Designing a minibinder against a DUF2147 domain-containing protein

The target is a DUF2147 domain-containing protein from Hyphomicrobiales.

Target sequence: MATPRLAIASISLAFLAVASPARADSIDGKWCSEDGRRIVIDGAMGLWGQAGLRLTGEYLRYTYLFAMPAGEPEAGQRVEMRFRRADQRIAVKIGDGEPKLWQKCPPEVS

Starting binder sequence: QNYEISEETKERAERAIRRILDRYAGELGDLYDRLFNFAKRSFFTGLEGIEDDEEIEREIRAFLDEFEEKIRNKIRAQQ

Predicted starting complex, target first:
């Protein structure tokens, strides 16, 4: 389904079982470190921290790259995040540091 | 019980990445090498742990489709 005219109506049918949403098969998702850091990745869009600071990252399915935002100790350093399918975590390398593992954020209580 | 993707499969995927880039080489210019290296890094990281050959092939196709869409988006952004 590709007709632009369908912006209003096509949603109800277009996403059958094989739709490619942000899923466990990619780096999309909400990721948390043990020390309280957080990112939400949805394609190239990233939201950093609890305040949801918007990032524009370099995204390709399993990898997300961005510059550490201002206000962080590592501000300006390159951050490379890589999805690990086997344990559903991401490996996060900041600058030349050792990669650290982040896991899916716990479900939020509403 | 080796969960790693074979070197043959990695080489096949690398060639497919290059073939996609070649379709857009005139429009990409200096981005060609950056996108190639980025795709290689992402590809090698994301498929570890898959034990099923059909799932591996499905994920490779999805990766390549997403990569081509990324290229198209970058080209559109130049206009």
């Amino acid at each position: 389904m590709a007709t632009p005219r369908l912006a209003i109506a096509s949603i109800s049918l277009a996403f059958l079982a094989v739709a490619s949403p942000a899923r466990a098969d990619s780096i999309d998702g909400k990721w948390c470190s043990e020390d309280g850091r957080r990112i939400v990745i949805d394609g190239a869009m990233g939201l950093w921290g609890q305040a949801g600071l918007r990032l524009t990252g370099e995204y390709l399915r399993y990898t997300y790259l961005f510059a550490m935002p201002a206000g962080e100790p590592e501000a300006g350093q390159r951050v490379e995040m890589r999805f690990r399918r086997a344990d559903q975590r991401i490996a996060v390398k900041i600058g030349d540091g050792e990669p650290k593992l982040w896991q899916k954020c716990p479900p939020e209580v509403s | 019980q080796n969960y790693e993707i074979s070197e043959e499969t990695k080489e096949r995927a690398e060639r497919a990445i290059r073939r996609i880039l070649d379709r857009y080489a005139g429009e990409l210019g200096d981005l060609y090498d950056r996108l190639f290296n980025f795709a290689k890094r992402s590809f090698f990281t994301g498929l570890e742990g898959i034990e099923d050959d059909e799932e591996i092939e499905r994920e490779i196709r999805a990766f390549l489709d997403e990569f081509e869409e990324k290229i198209r988006n970058k080209i559109r952004a130049q206009q």

Every structure and binding effect described here is predicted by computation rather than measured.

Step 1. The first mutation is E66Y, in binder helix 3. The glutamate lies against target R61, forming a salt bridge with its side chain and a hydrogen bond with its backbone. The variant scores far below the starting design, which remains the current lead. No reliable binding pose emerges. A bulky, neutral ring probably cannot replace a flexible acid that pairs with arginine.

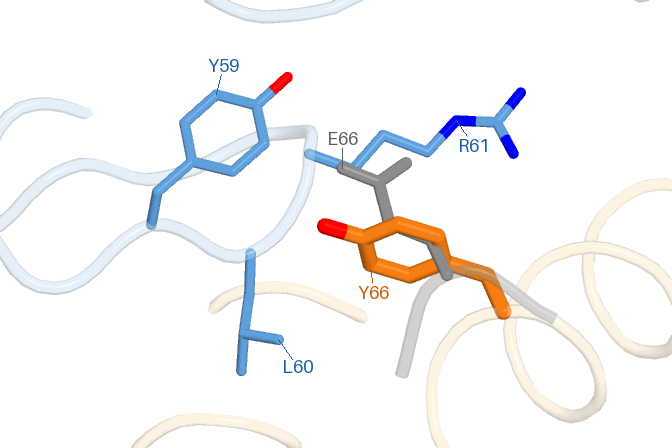
E66Y near target Y59, L60 and R61, with the old side chain in gray, the new one in orange and target residues in blue. Dashes in these pictures mark polar contacts in a single prediction; some don't hold up in repeat predictions, and the text doesn't count them.

Step 2. F63L replaces a ring in binder helix 3 that rests on target L60, R61 and Y62. The result is superior by the score and becomes the current lead. Leucine keeps R61 and Y62 but releases L60. Meanwhile, binder E59 moves away from the like-charged target D25, and binder Y3 reaches target A86. A smaller hydrophobic side chain may let the helix settle more comfortably.

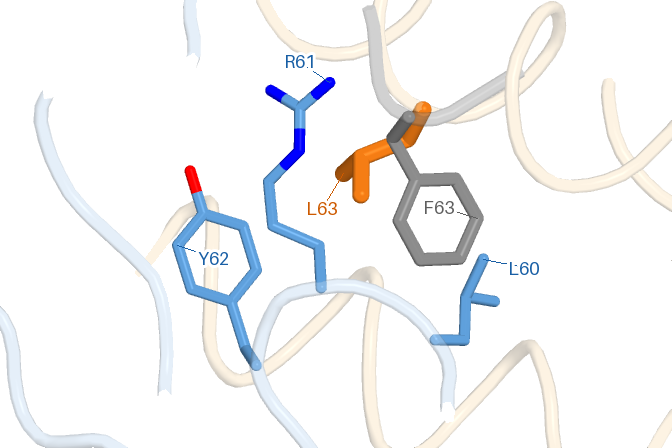
F63L with target L60, R61 and Y62.

Step 3. E66K+F67Y alters neighbors in binder helix 3. Both touch target L60, and E66 also holds target R61. This pair scores well below the current lead, with no dependable pose. Lysine would put positive charge beside an arginine, a plausible source of trouble, although the added hydroxyl at position 67 may contribute too.

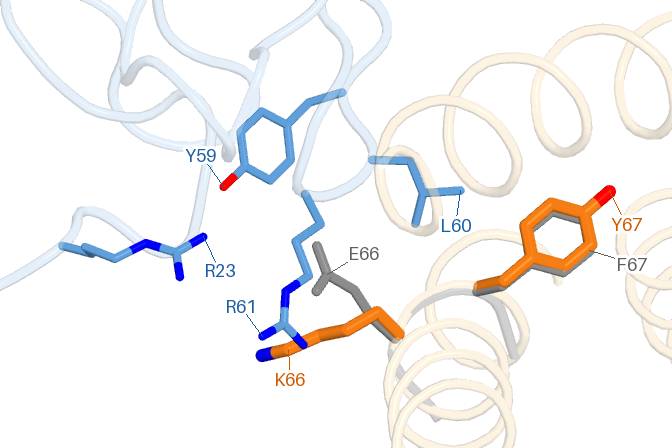
E66K+F67Y with target R23, Y59, L60 and R61.

Step 4. In binder helix 2, R34K+F38V changes an arginine that only grazes target E58 and a phenylalanine that covers target E58, Y59, L60 and L65. By the score, the variant is greatly inferior. Its placement on the target is uncertain. Valine is probably too short to cover the strand surface under the ring, but the two mutations are not tested separately.

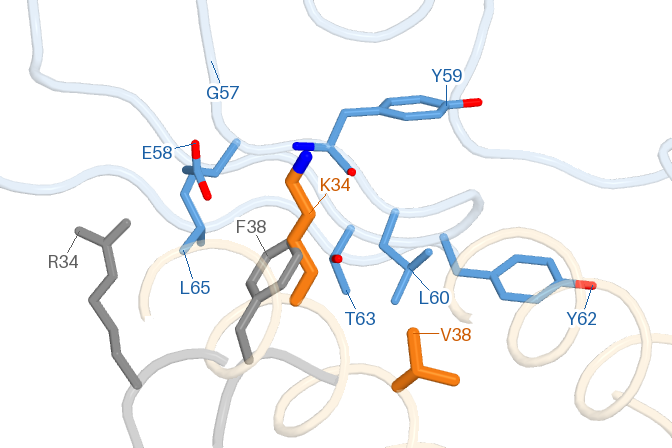
R34K+F38V, overlaid on the earlier pose, near target E58, Y59, L60 and L65.

Step 5. E66I acts on the binder glutamate that contacts target L60 and makes both a salt bridge and a backbone hydrogen bond with target R61. It scores below the current lead. Isoleucine still leans on R61, but both polar links disappear. Contact with the arginine's hydrocarbon stem appears to supply only part of what glutamate offers.

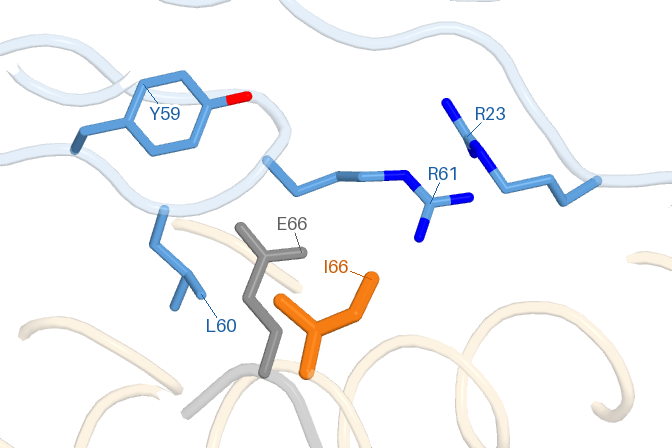
E66I with target R23, Y59, L60 and R61.

Step 6. S42D+T45A lies in binder helix 2. The serine touches target L60 and hydrogen-bonds to its backbone, while the threonine rests on target Y62. The combination is far inferior by the score. Aspartate makes new hydrogen bonds to target Y62 and T63, and alanine keeps the Y62 contact, but binder E66 loses its bond to the target R61 backbone. Enclosing a negative charge may cost more than the new bonds repay, though neither mutation is isolated.

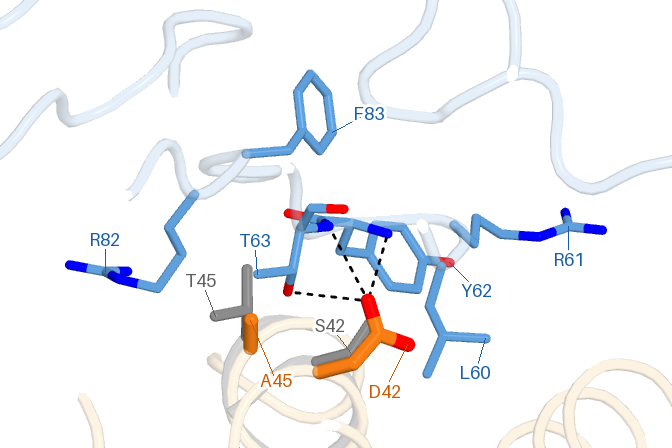
S42D+T45A with target L60, Y62, T63 and R82.

Step 7. Y3E+S42N changes a tyrosine near the binder's N-terminus, which touches target A86, and the serine bonded to the backbone of target L60. Scoring above the current lead, the pair is carried forward. Asparagine contacts target L60 and Y62 and bonds to the Y62 backbone, while E3 finds no lasting partner. Binder A62 also meets target R23. A neutral amide may suit this backbone-lined spot, but the gain belongs to the pair.

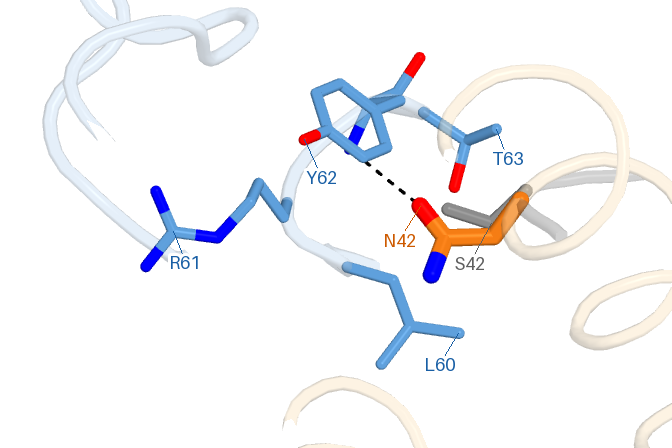
S42N with target L60, R61, Y62 and T63.

Step 8. R41D reverses a charge in binder helix 2. The arginine forms a salt bridge with target E80 but also presses against the positively charged target R82. The variant is superior by the score and takes over as the current lead. The pose shifts: aspartate only brushes R82, binder N42 and T45 gain hydrogen bonds to it, and binder F43 reaches target L60. Relieving repulsion between the arginines likely outweighs the lost salt bridge.

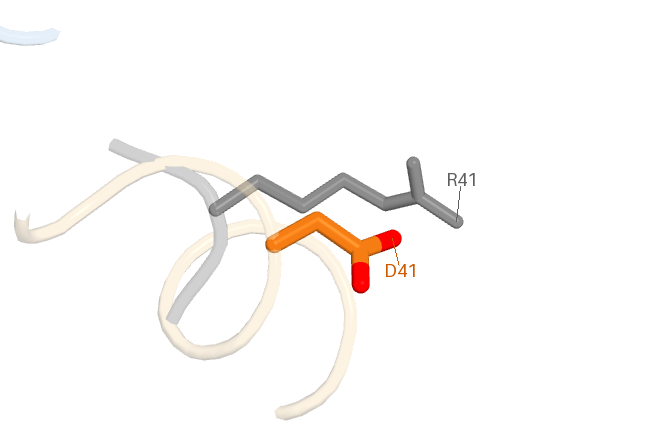
R41D, with the previous binder overlaid on the new pose and no target residue near enough to draw.

Step 9. G46S+E59D involves both interface helices of the binder. The backbone of G46 hydrogen-bonds to target R85, while E59 forms salt bridges with target R61 and R85 and a hydrogen bond with target Y62. This design scores far below the current lead. Serine adds contacts with target Y62 and the F83 backbone, but aspartate retains only R85. Shorter reach at 59 or crowding at 46 could be responsible.

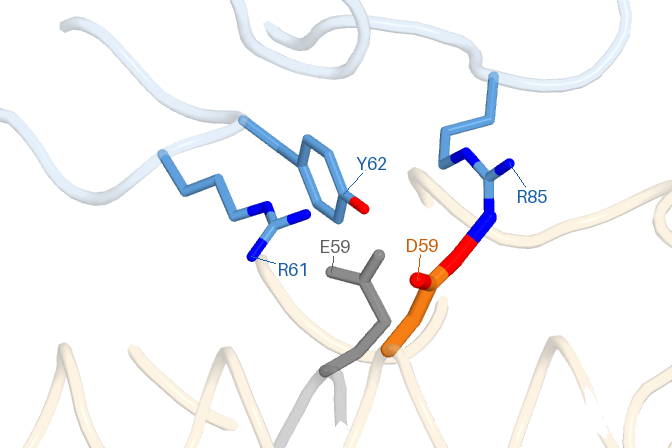
E59D with target R61, Y62 and R85.

Step 10. L47E replaces a leucine in binder helix 2 that sits against target Y62. The variant proves greatly inferior by the score, and the prediction cannot place it with confidence. Although target arginines lie nearby, this position probably needs a hydrophobic side chain beside the tyrosine ring, where a carboxylate would be poorly solvated.

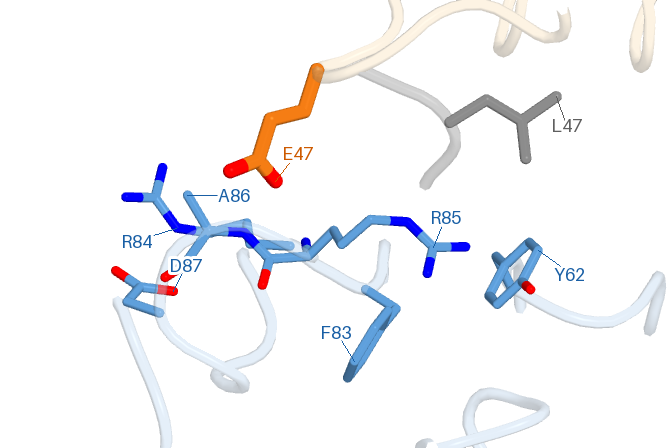
L47E, overlaid on the earlier pose, near target Y62, F83, R84 and R85.

Step 11. N42E+K74N changes the binder asparagine that touches target T63 and bonds to target R82, along with a helix 3 lysine that pairs with target E58. Together they score far below the current lead. No trustworthy pose remains. An acid at 42 again accompanies a large loss, as in step 6, but removing the lysine's charge is also a plausible cause.

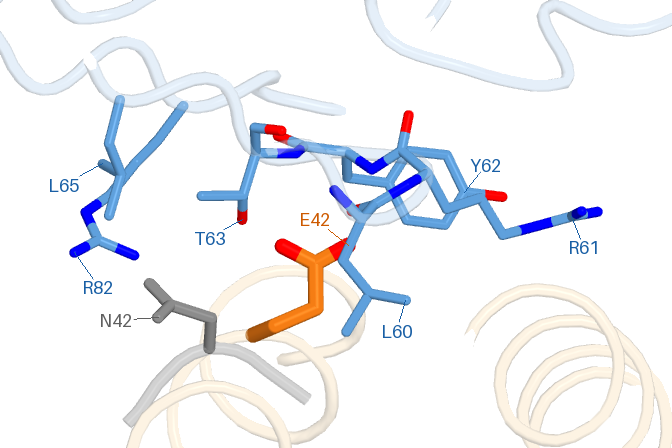
N42E, overlaid on the earlier pose, near target L60, Y62, T63 and R82.

Step 12. L63Q concerns the binder leucine that, in the current lead, lies on target L60 and R61. By the score, glutamine is inferior by a wide margin. It touches target R61 and Y62, but binder L47 leaves Y62, and binder T45 and E66 lose hydrogen bonds to the target. Read alongside step 2, this suggests that position 63 needs hydrophobic character as well as moderate size.

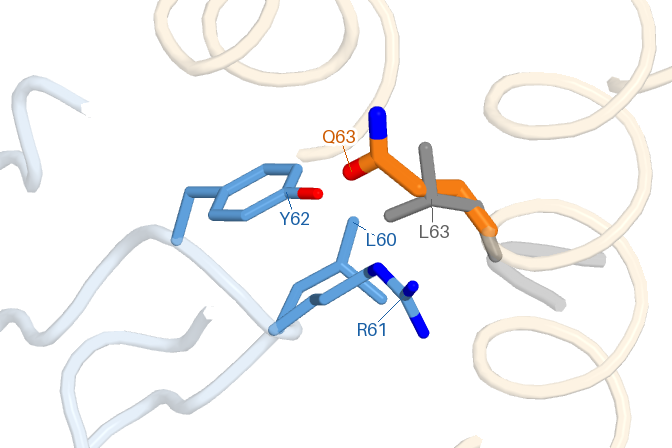
L63Q with target L60, R61 and Y62.

Step 13. I50F enlarges a binder loop residue that rests against target R85. It scores well below the current lead. The ring still meets R85 and helix 3 gains some packing, yet binder E59 loses its salt bridge to R85, binder T45 its bond to target R82, and binder L47 its contact with target Y62. The extra bulk seems to disturb its neighbors.

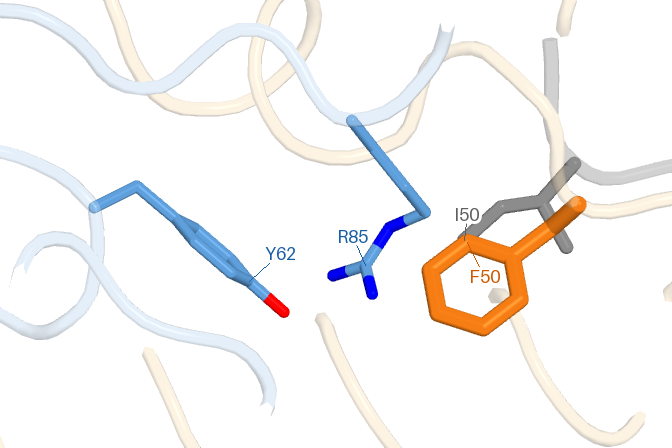
I50F with target Y62 and R85.

Step 14. F38W+E59W introduces two tryptophans. Binder F38 covers target E58, L60 and L65, and binder E59 engages target R61, Y62 and R85. The outcome is far inferior by the score, with no well-defined pose. The larger ring may not fit at 38, and at 59 it removes an acid from among arginines. Either could explain the loss.

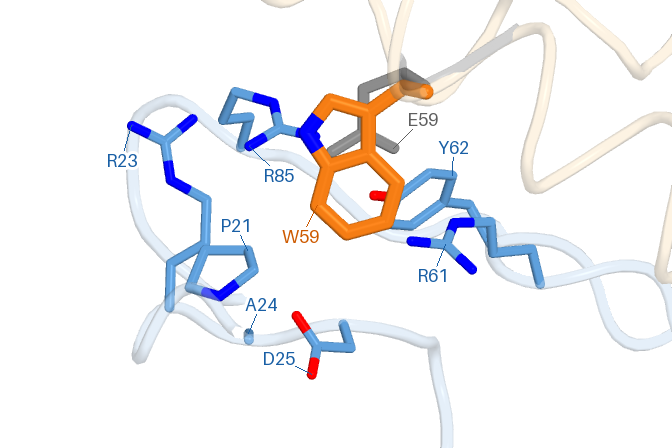
E59W, overlaid on the earlier pose, near target R23, R61, Y62 and R85.

Step 15. K70Q neutralizes a lysine in binder helix 3 that forms a salt bridge with target E58 and a hydrogen bond with the target Y59 backbone. The variant scores far below the current lead. Glutamine preserves the backbone bond but cannot make the salt bridge, and binder K74 loses its own bridge to E58. Positive charge here likely anchors this end of the helix.

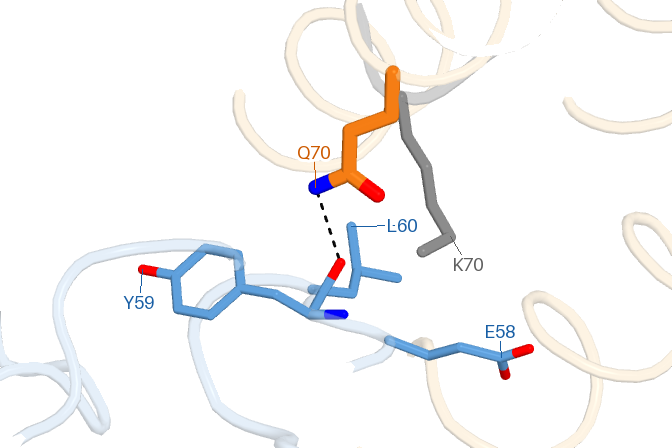
K70Q with target E58, Y59 and L60.

Step 16. F38P replaces the binder ring lying across target E58, L60 and L65. Proline is greatly inferior by the score and yields no convincing pose. It offers little surface for packing and lacks the backbone NH that a helix needs, so it probably damages both the contact and helix 2 itself.

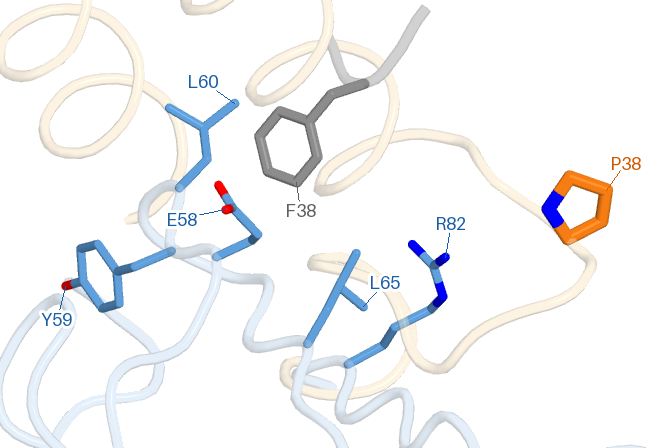
F38P, overlaid on the earlier pose, near target E58, Y59, L60 and L65.

Step 17. I5V+T45A trims two binder residues. I5, in the N-terminal loop, has no persistent target contact, while T45 touches target Y62 and R82 and hydrogen-bonds to R82. This pair scores above the current lead and replaces it. Alanine keeps both packing contacts without the hydrogen bond, and valine stays clear of the target. Binder F38 extends onto target Y59 and T63, although binder L47 leaves Y62. Smaller side chains may improve the seating, but neither earns the credit alone. The result also points toward S42D as the difficulty in step 6.

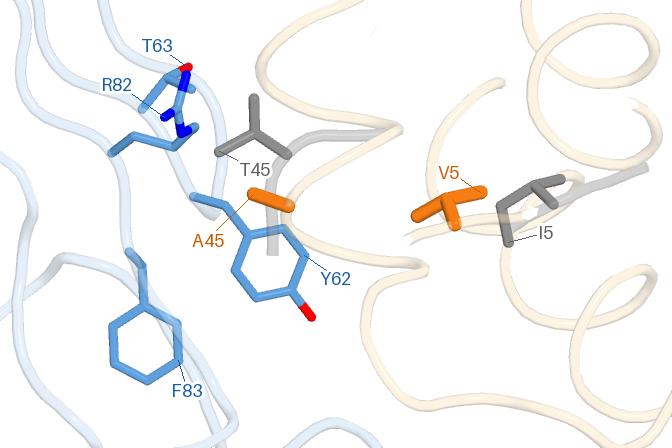
I5V+T45A with target Y62, T63, R82 and F83.

Step 18. E66D shortens the binder glutamate that now forms salt bridges with target R23 and R61 and lies along R61. The variant is far inferior by the score. Aspartate keeps the bridge to R61 but loses the packing and the link to R23. Since isoleucine retained packing without charge in step 5, the position appears to need both length and an acidic tip.

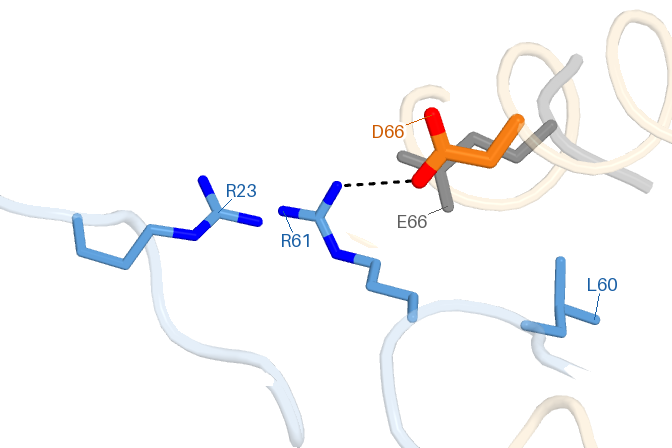
E66D with target R23, L60 and R61.

Step 19. F38Y adds a hydroxyl to the binder ring that spans target E58, Y59, L60, T63 and L65. Tyrosine scores below the current lead. It keeps all that packing and adds hydrogen bonds to the target backbone and T63, so the contacts do not explain the decline. Perhaps the new bonds fail to repay the cost of removing water from the hydroxyl.

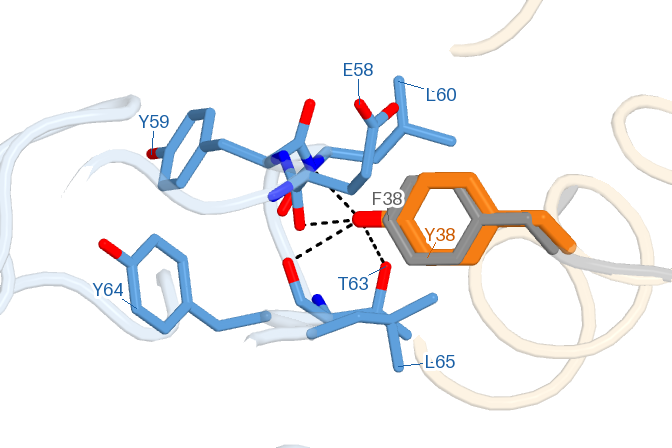
F38Y with target E58, Y59, L60, T63 and L65.

The best design overall comes from step 17 and carries Y3E+I5V+R41D+S42N+T45A+F63L. It scores far above the start, and its predicted interface is confident.

Final binder sequence: QNEEVSEETKERAERAIRRILDRYAGELGDLYDRLFNFAKDNFFAGLEGIEDDEEIEREIRALLDEFEEKIRNKIRAQQ

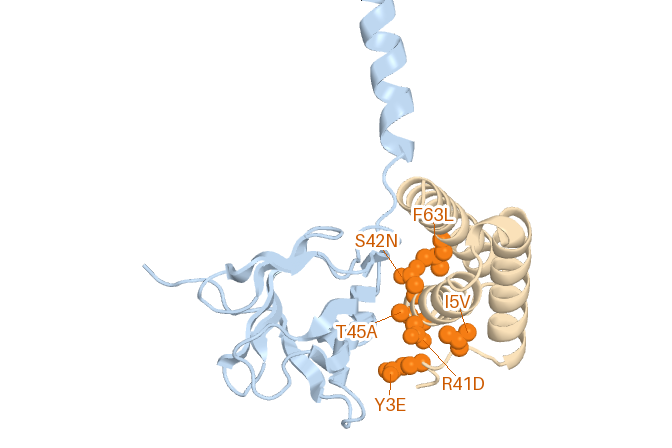
The final complex, with the target in pale blue, the binder in pale orange and side chains that differ from the start as orange spheres.

The predictions favor a binder that lays helices 2 and 3 over the target stretch from E58 to L65, with closely fitted hydrophobic residues. Phenylalanine at binder position 38 covers the strands and is preferred to every replacement tried. Leucine at binder position 63 rests on target Y62 and is favored over phenylalanine or glutamine. Binder L47 and I50 are worth keeping, even though neither holds a steady target contact in the final model.

Along helix 2, the favored binder has a neutral amide at 42 for bonding to the target backbone, alanine at 45 against target Y62 and R82, and glycine at 46 with its backbone bonded to target R85. These preferences rest on paired mutations and are less certain. Aspartate is preferred to arginine at binder position 41, near target R82, despite the nearby target E80.

Along helix 3, the predictions favor long side chains of complementary charge. Binder E66 reaches target R23 and R61, binder E59 reaches target R23 and Y62, and binder K70 and K74 pair with target E58. Single mutations support this for positions 66 and 70, while 59 and 74 are tested only in pairs.

The changes to avoid, according to these predictions, are shortening or neutralizing those charged residues, placing an acid at binder position 47 and probably at 42, making position 63 polar, enlarging position 50 to a ring, and altering the ring at 38. Additional hydrogen bonds alone do not make a design score higher against this target.